Substitutions in a minibinder against a bacterial C_GCAxxG_C_C family protein

The target is a bacterial protein of the C_GCAxxG_C_C family, or possibly one domain of it. The binder is a helical miniprotein of 87 residues.

Target sequence: MSTTEIQSERDEKIKDCLIKSRNCAQTSFAILQEQFGLDGDRVLKALTAFPGIALRCETCGAVTGGMMALGLVFGREELDDEQGFQTALVAARTFCQRFEQELGSTMCGDIQESKFGRKFDLVDPEQLAAWEAANPVDKCSAVVSTGVRIAAEIIAESRQG

Starting binder sequence: NKPLSPEEKEENKKKALAIAIALFRKFKEAEKNGELTEELVQKIIKKLKENGSKILIYWPLWVEELKYRFRKYLAKKSGGSFSALLQ

Modelled complex:
């Protein structure tokens, strides 16, 4: 199966999950959890309120969801494991750098401005109505797809060596 | 007593959303003009709860947002610390 075919199938799952959950952080994590067999059901639960950090237009849910998957792969279980901390930081910073290179920012508000021409405060019903009218599924699924691909590439690269 | 059609459910959601928008506009106008009172805020919140039923999943979030904005409004008006008003 080609890289394009694999990404197309994953992108379809991402869109379906995003429509169902309305949650970019949980979608990002759930797709990576499935792809890599991660033992993360409690992490999925913990991510419930992470889109834009409780809808505050802060860190993008694709970033926080991806970071949790990277944490399950690279994270330390002992708080004094200094090398484990460094390993996870390298992976996490690589993710953020690649994400910024492709999308311009890790912040939900900046990404919204780029994709929609404005920011949306979704706890305001008038702004929610405007967001729903702006075809948010296609734009949000593209952001999630980018983050999932970057995280998957980082995990795959670590397993080649 | 009949189940609502998908079209009727969608129309009811649009009506409920329009009411929520109107209630937020009323709150924001009073906030901007320095005219927010506890009585007005409680009336708006009551209407959001009555309107926001199971059709609009966002109504509890909207209620909490308006409560928070009112606490911030009171803190600004008193010139006091925001922390002092969160007791």

The site centers on a loop of the target, Asp121 to Asp124, and the helix that follows, which includes Pro125, Glu126, Leu128, Ala129 and Glu132. The target's loop residues Arg22 and Leu55 lie nearby. The binder approaches with its first and third helices and the loop before the third.

Every structure and outcome here comes from computation, and no binding has been measured. Each step alters the parent, meaning the best design so far, and is judged against it.

Step 1. Changing the binder's lysine 13 to tyrosine is expected to help. The lysine, on the first helix, has no steady contact with the target, whereas the tyrosine packs against the target's Glu132 and hydrogen bonds to it. A stiff ring tipped with a hydroxyl probably engages this glutamate more reliably than a flexible chain does. Elsewhere, the binder's Tyr58 reaches the target's Leu55, and its Trp62 gains packing on Leu128 and a hydrogen bond to the backbone of Leu122. This design becomes the parent.

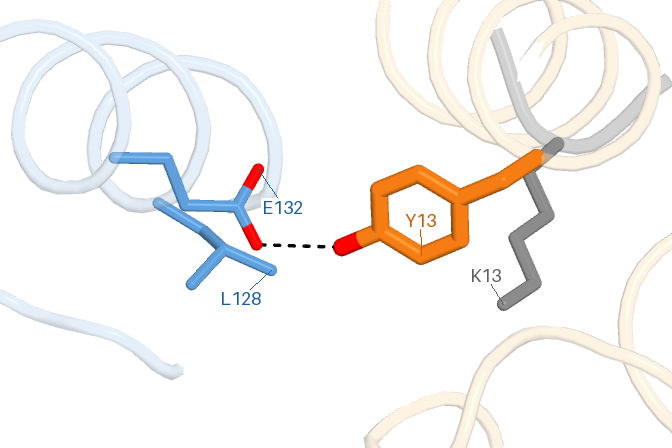
Lysine 13 to tyrosine beside Leu128 and Glu132, with the old side chain in gray, the new one in orange and target residues in blue. These views use one predicted model apiece and draw its polar contacts as dashes; the discussion ignores those that don't recur across predictions.

Step 2. Tryptophan 62 to phenylalanine, on the binder's third helix, is also expected to help. The phenylalanine keeps the packing on the target's Val123 and Pro125 but gives up Leu128 and the hydrogen bond to Leu122. The binder's Tyr58 now packs on Leu122, and its Glu65 comes close to the like-charged Asp121 of the target. The contacts alone do not explain the gain, though a smaller nonpolar ring may sit more comfortably here. The substitution is kept.

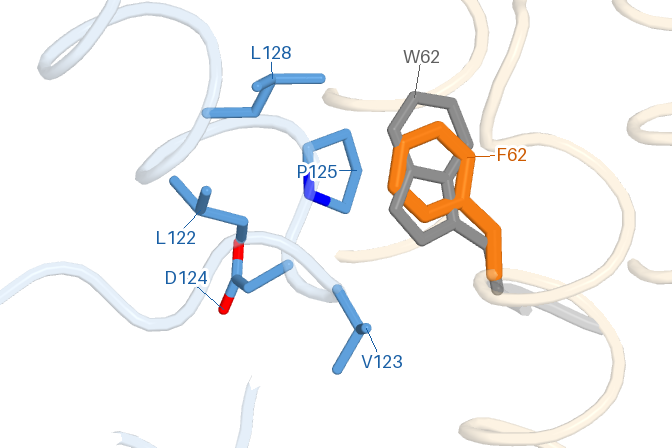
Tryptophan 62 to phenylalanine, with the target's Leu122 through Pro125 and Leu128.

Step 3. The binder's lysine 14 goes to arginine, lysine 47 to glutamate and glutamate 65 to asparagine, and together they are expected to help. Positions 14 and 47, on the first and second helices, have no steady target contact before or after. On the third helix, Asn65 still packs on the target's Val123, adds a hydrogen bond to its backbone, and removes the negative charge near Asp121. The binder's Phe62 also reaches Leu128. Relief of repulsion is a plausible cause, but the substitutions are not tested separately. All three pass into the new parent.

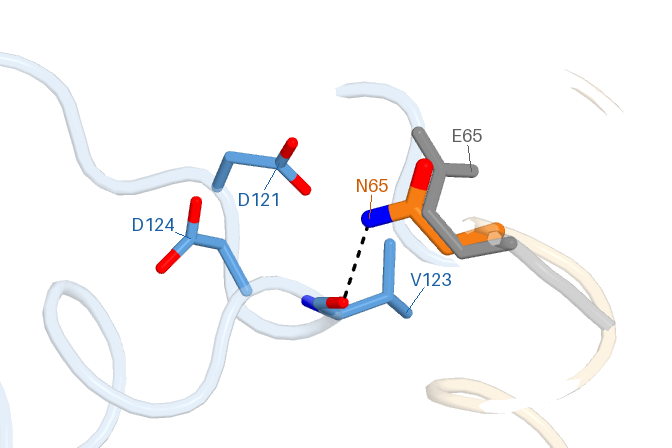
Glutamate 65 to asparagine, with the target's Asp121, Val123 and Asp124.

Step 4. Replacing phenylalanine 62 with valine is expected to hurt badly. The ring spans the target's Val123, Pro125 and Leu128, while the valine touches only Pro125. Both side chains are hydrophobic, so the likely problem is reach: valine is too short to cover this patch. The parent stands.

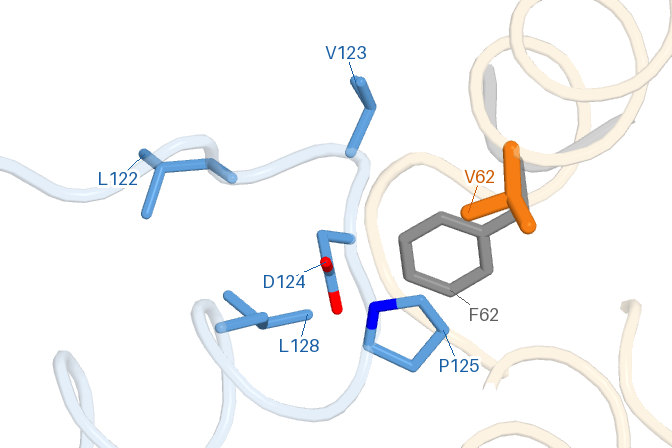
Phenylalanine 62 to valine, with the target's Val123, Pro125, Leu128 and neighboring residues.

Step 5. Tyrosine 13 to tryptophan is expected to hurt. The new ring still packs on the target's Glu132, but the hydrogen bond is gone, and the binder's Tyr58 loses Leu55. This suggests that tyrosine offers a well-placed hydroxyl as well as an aromatic face. Tyr13 is retained.

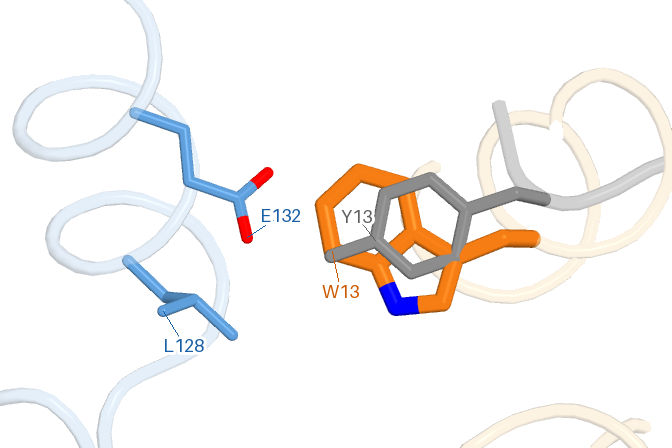
Tyrosine 13 to tryptophan, near the target's Leu128 and Glu132.

Step 6. With leucine 17 changed to tyrosine, the expected effect is to hurt considerably. The leucine, one turn along the first helix from Tyr13, rests on the target's Pro125 and Ala129. The tyrosine keeps Ala129, packs on Leu128 and Glu132, and hydrogen bonds to Glu132, but it leaves Pro125. The binder's Tyr13 also stops packing on Glu132. The added contacts apparently cannot make up for leaving the proline and disturbing a neighbor, and the substitution is dropped.

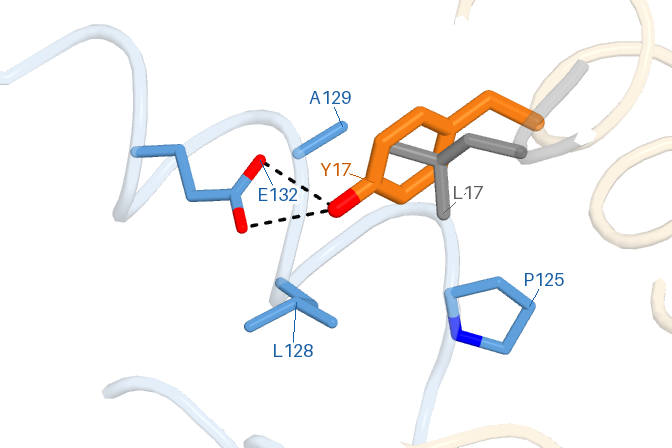
Leucine 17 to tyrosine, with the target's Pro125, Leu128, Ala129 and Glu132.

Step 7. Leucine 17 to tryptophan is likewise expected to hurt a great deal. This ring packs on the target's Leu128 and Ala129 and again misses Pro125. The binder's Tyr13 loses both its packing and its hydrogen bond with Glu132, and Tyr58 loses Leu55. Both aromatic residues seem too bulky for the space that leucine fills, so Leu17 stays.

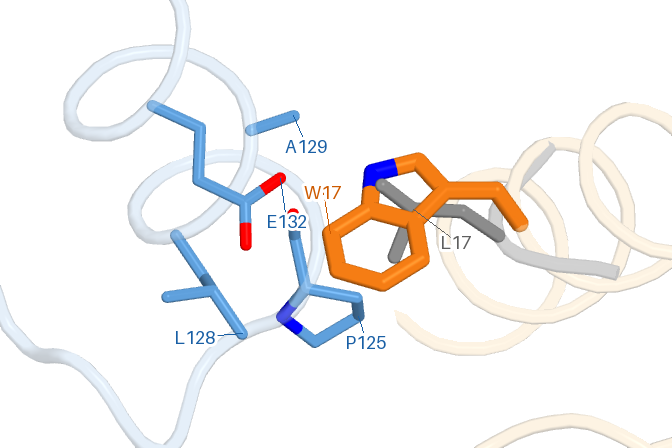
Leucine 17 to tryptophan, with the target's Pro125, Leu128, Ala129 and Glu132.

Step 8. Exchanging isoleucine 21 for arginine is expected to hurt severely. The isoleucine, on the first helix, packs on the target's Pro125 and Glu126. Arginine keeps these contacts, reaches Ala129 and forms a salt bridge with Glu126, so the contacts do not account for the result. Possibly a flexible, charged side chain is costly to hold beside the proline, particularly as the binder's Arg25 already pairs with Glu126. The parent is unchanged.

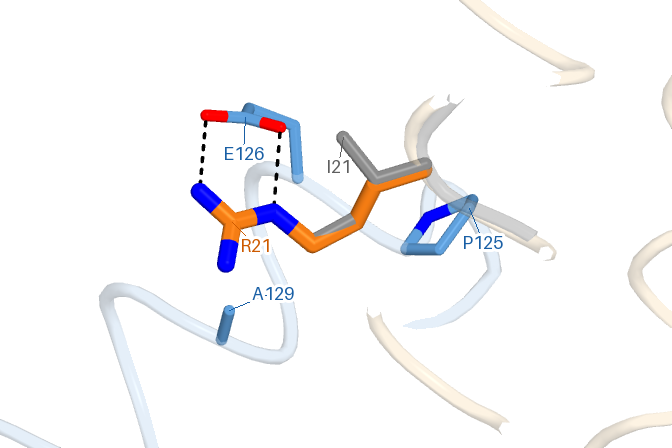
Isoleucine 21 to arginine, with the target's Pro125, Glu126 and Ala129.

Step 9. Phenylalanine 62 to tyrosine adds only a hydroxyl, and it is expected to hurt. The ring stays on the target's Val123 and Pro125 but trades Leu128 for Asp124, and the binder's Tyr58 loses Leu122. The hydroxyl finds no hydrogen bond partner on the target. With valine and tryptophan also faring less well than phenylalanine, the position appears to suit a nonpolar ring of moderate size. Phe62 remains.

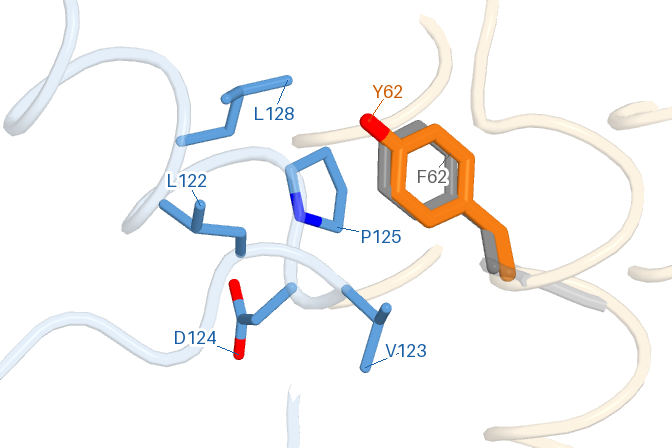
Phenylalanine 62 to tyrosine, with the target's Leu122 through Pro125 and Leu128.

Step 10. Phenylalanine 24 to valine, glutamate 47 to leucine and isoleucine 57 to serine are together expected to make little difference. On the first helix, Phe24 packs on the target's Asp124 and Pro125, and valine holds only the proline. Position 47 still has no steady target contact, and Ser57, in the binder's loop, gives up the isoleucine's packing on Arg22. The binder's Phe62 picks up Asp124, while Asn65 loses its hydrogen bond to Val123. The lost contacts may be dispensable, or the effects may offset each other. The parent is kept.

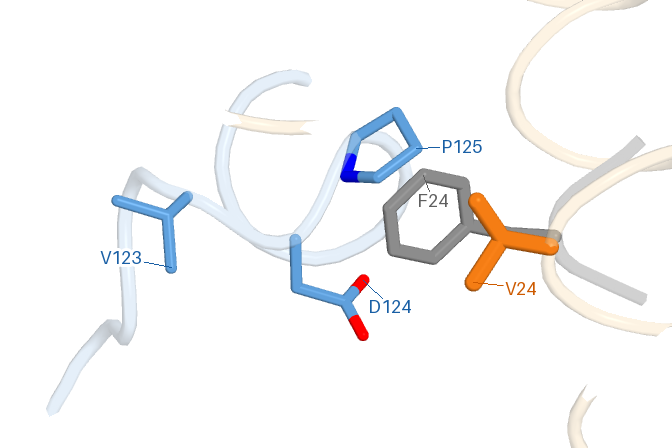
Phenylalanine 24 to valine, with the target's Val123, Asp124 and Pro125.

Step 11. Combining alanine 20 to isoleucine, phenylalanine 24 to glutamate and phenylalanine 62 to tyrosine is expected to hurt greatly. In the parent, all three positions pack on the target's Pro125. The variant cannot be placed on the target with confidence, so its contacts are unknown. Tyr62 is already unfavorable alone, and added bulk at 20 or a negative charge near the target's Asp124 could compound the harm. None is carried forward.

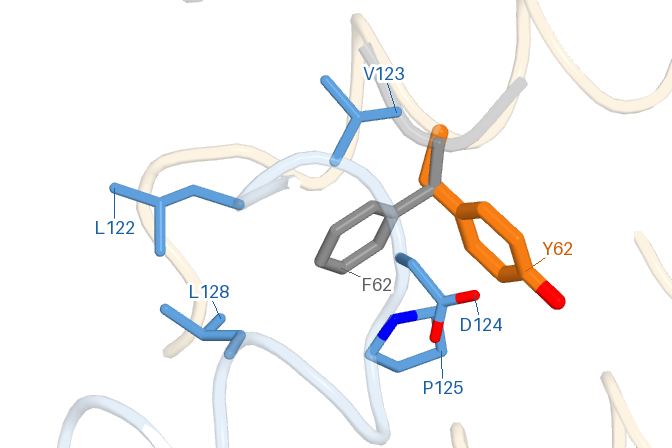
Phenylalanine 62 to tyrosine, with the target's Val123, Pro125, Leu128 and neighboring residues.

Step 12. Isoleucine 57 to proline is expected neither to help nor to hurt appreciably. This loop position loses its packing on the target's Arg22, as it does with serine. Since the substitution is made alone, it gives clearer evidence that the contact contributes little. The parent keeps Ile57.

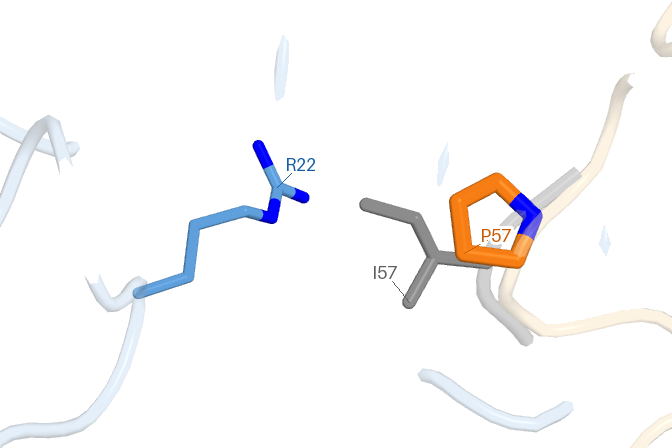
Isoleucine 57 to proline, near the target's Arg22.

Step 13. Tyrosine 13 to arginine, arginine 25 to glutamine and asparagine 65 to histidine are jointly expected to hurt a lot. Arg13 forms a salt bridge with the target's Glu132 in place of the tyrosine's packing and hydrogen bond. On the same helix, Gln25 only grazes Glu126, where the arginine made a salt bridge. His65 packs on Val123 without bonding to its backbone. Any of these losses could matter, and the variant is set aside.

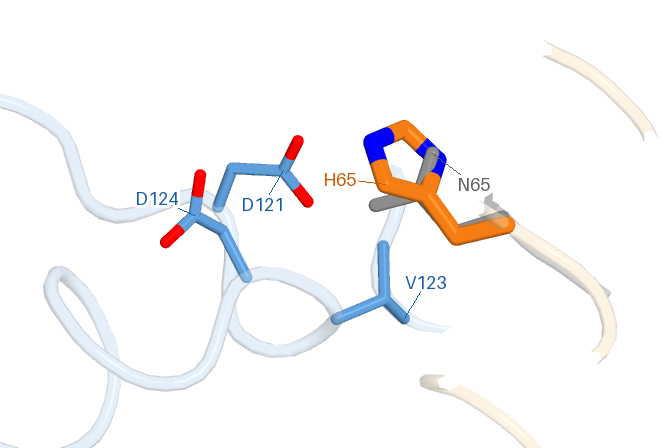
Asparagine 65 to histidine, with the target's Asp121, Val123 and Asp124.

Step 14. A variant with leucine 17 to tryptophan, phenylalanine 24 to lysine and phenylalanine 62 to tryptophan is expected to hurt heavily. All three original side chains touch the target's Pro125, and after the change no reliable binding arrangement emerges. Each tryptophan has already fared worse than the parent's residue at its position, so the result says little about Lys24 itself. The parent stands.

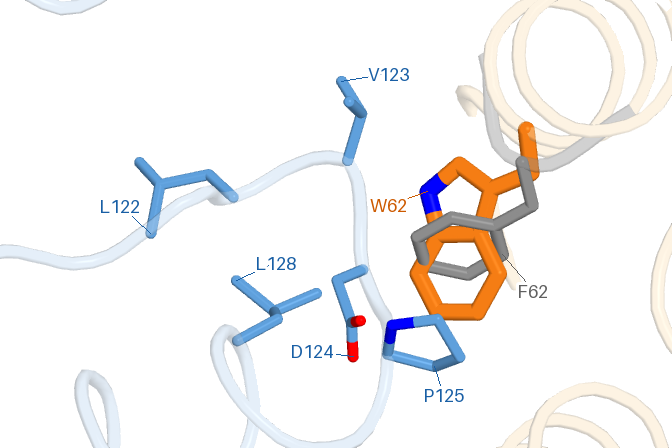
Phenylalanine 62 to tryptophan, with the variant laid onto the earlier design's pose beside the target's Leu122 through Pro125 and Leu128.

Step 15. When phenylalanine 24 goes to leucine, leucine 61 to methionine and asparagine 65 to histidine, the set is expected to hurt substantially. Leu24 keeps the target's Pro125 and exchanges Asp124 for Glu126. On the third helix, Met61 packs on Val123 as the leucine does, and His65 again lacks the backbone hydrogen bond. That bond also disappears in step 10 with no net cost, so these modest shifts do not explain so large a drop. The set is discarded.

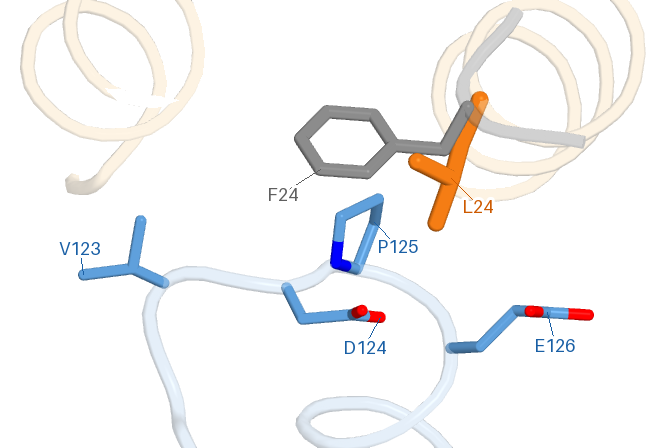
Phenylalanine 24 to leucine, with the target's Val123 through Glu126.

Step 16. Alanine 20 to leucine is expected to hurt. Both side chains pack on the target's Pro125 from the first helix, but with leucine present the binder's Phe62 loses Leu128 and touches Asp124 instead. The larger residue probably crowds the space around the proline and nudges the ring aside. Ala20 is retained.

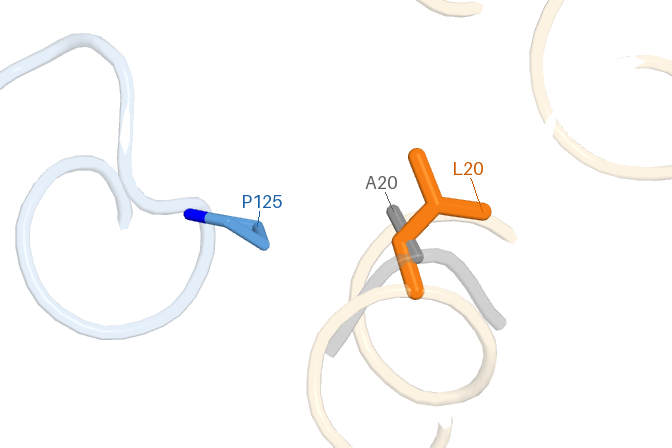
Alanine 20 to leucine, against the target's Pro125.

The best design overall is the parent formed in step 3, which differs from the start by Tyr13, Arg14, Glu47, Phe62 and Asn65. It is predicted to be a far better binder than the starting design, and its interface is modelled with confidence.

Final binder sequence: NKPLSPEEKEENYRKALAIAIALFRKFKEAEKNGELTEELVQKIIKELKENGSKILIYWPLFVENLKYRFRKYLAKKSGGSFSALLQ

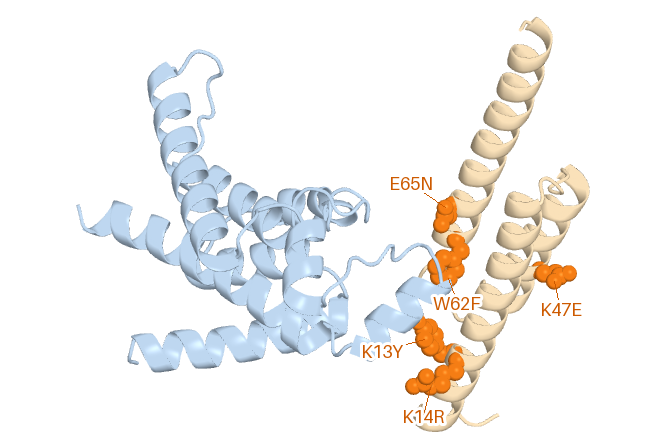
The whole final complex, with the target in pale blue, the binder in pale orange and the side chains that differ from the start as orange spheres.

The predictions favor a close nonpolar fit around the target's Pro125, supplied by the binder's Leu17, Ala20, Ile21, Phe24 and Phe62. They prefer a medium aliphatic side chain at 17, a small one at 20, an uncharged hydrophobic one at 21, and phenylalanine at 62, where the ring also covers Val123 and Leu128. The binder's Tyr58 and Leu61 extend this packing, while position 57 tolerates change, and position 24 accepts valine in at least one combination.

Around that core, the predictions favor tyrosine at 13, to pack against and hydrogen bond with the target's Glu132. The best design also has a neutral asparagine at 65 beside Val123 and Asp121, and salt bridges from Arg25 to the target's Glu126 and from Lys28 to its Asp124, though none of these is tested alone. The choices predicted to hurt, and so to be avoided, are large rings at 17, leucine at 20, arginine at 21, tryptophan at 13, and a shorter, bulkier or more polar residue at 62. On this target, extra contacts do not appear to repay a poorer fit around the proline.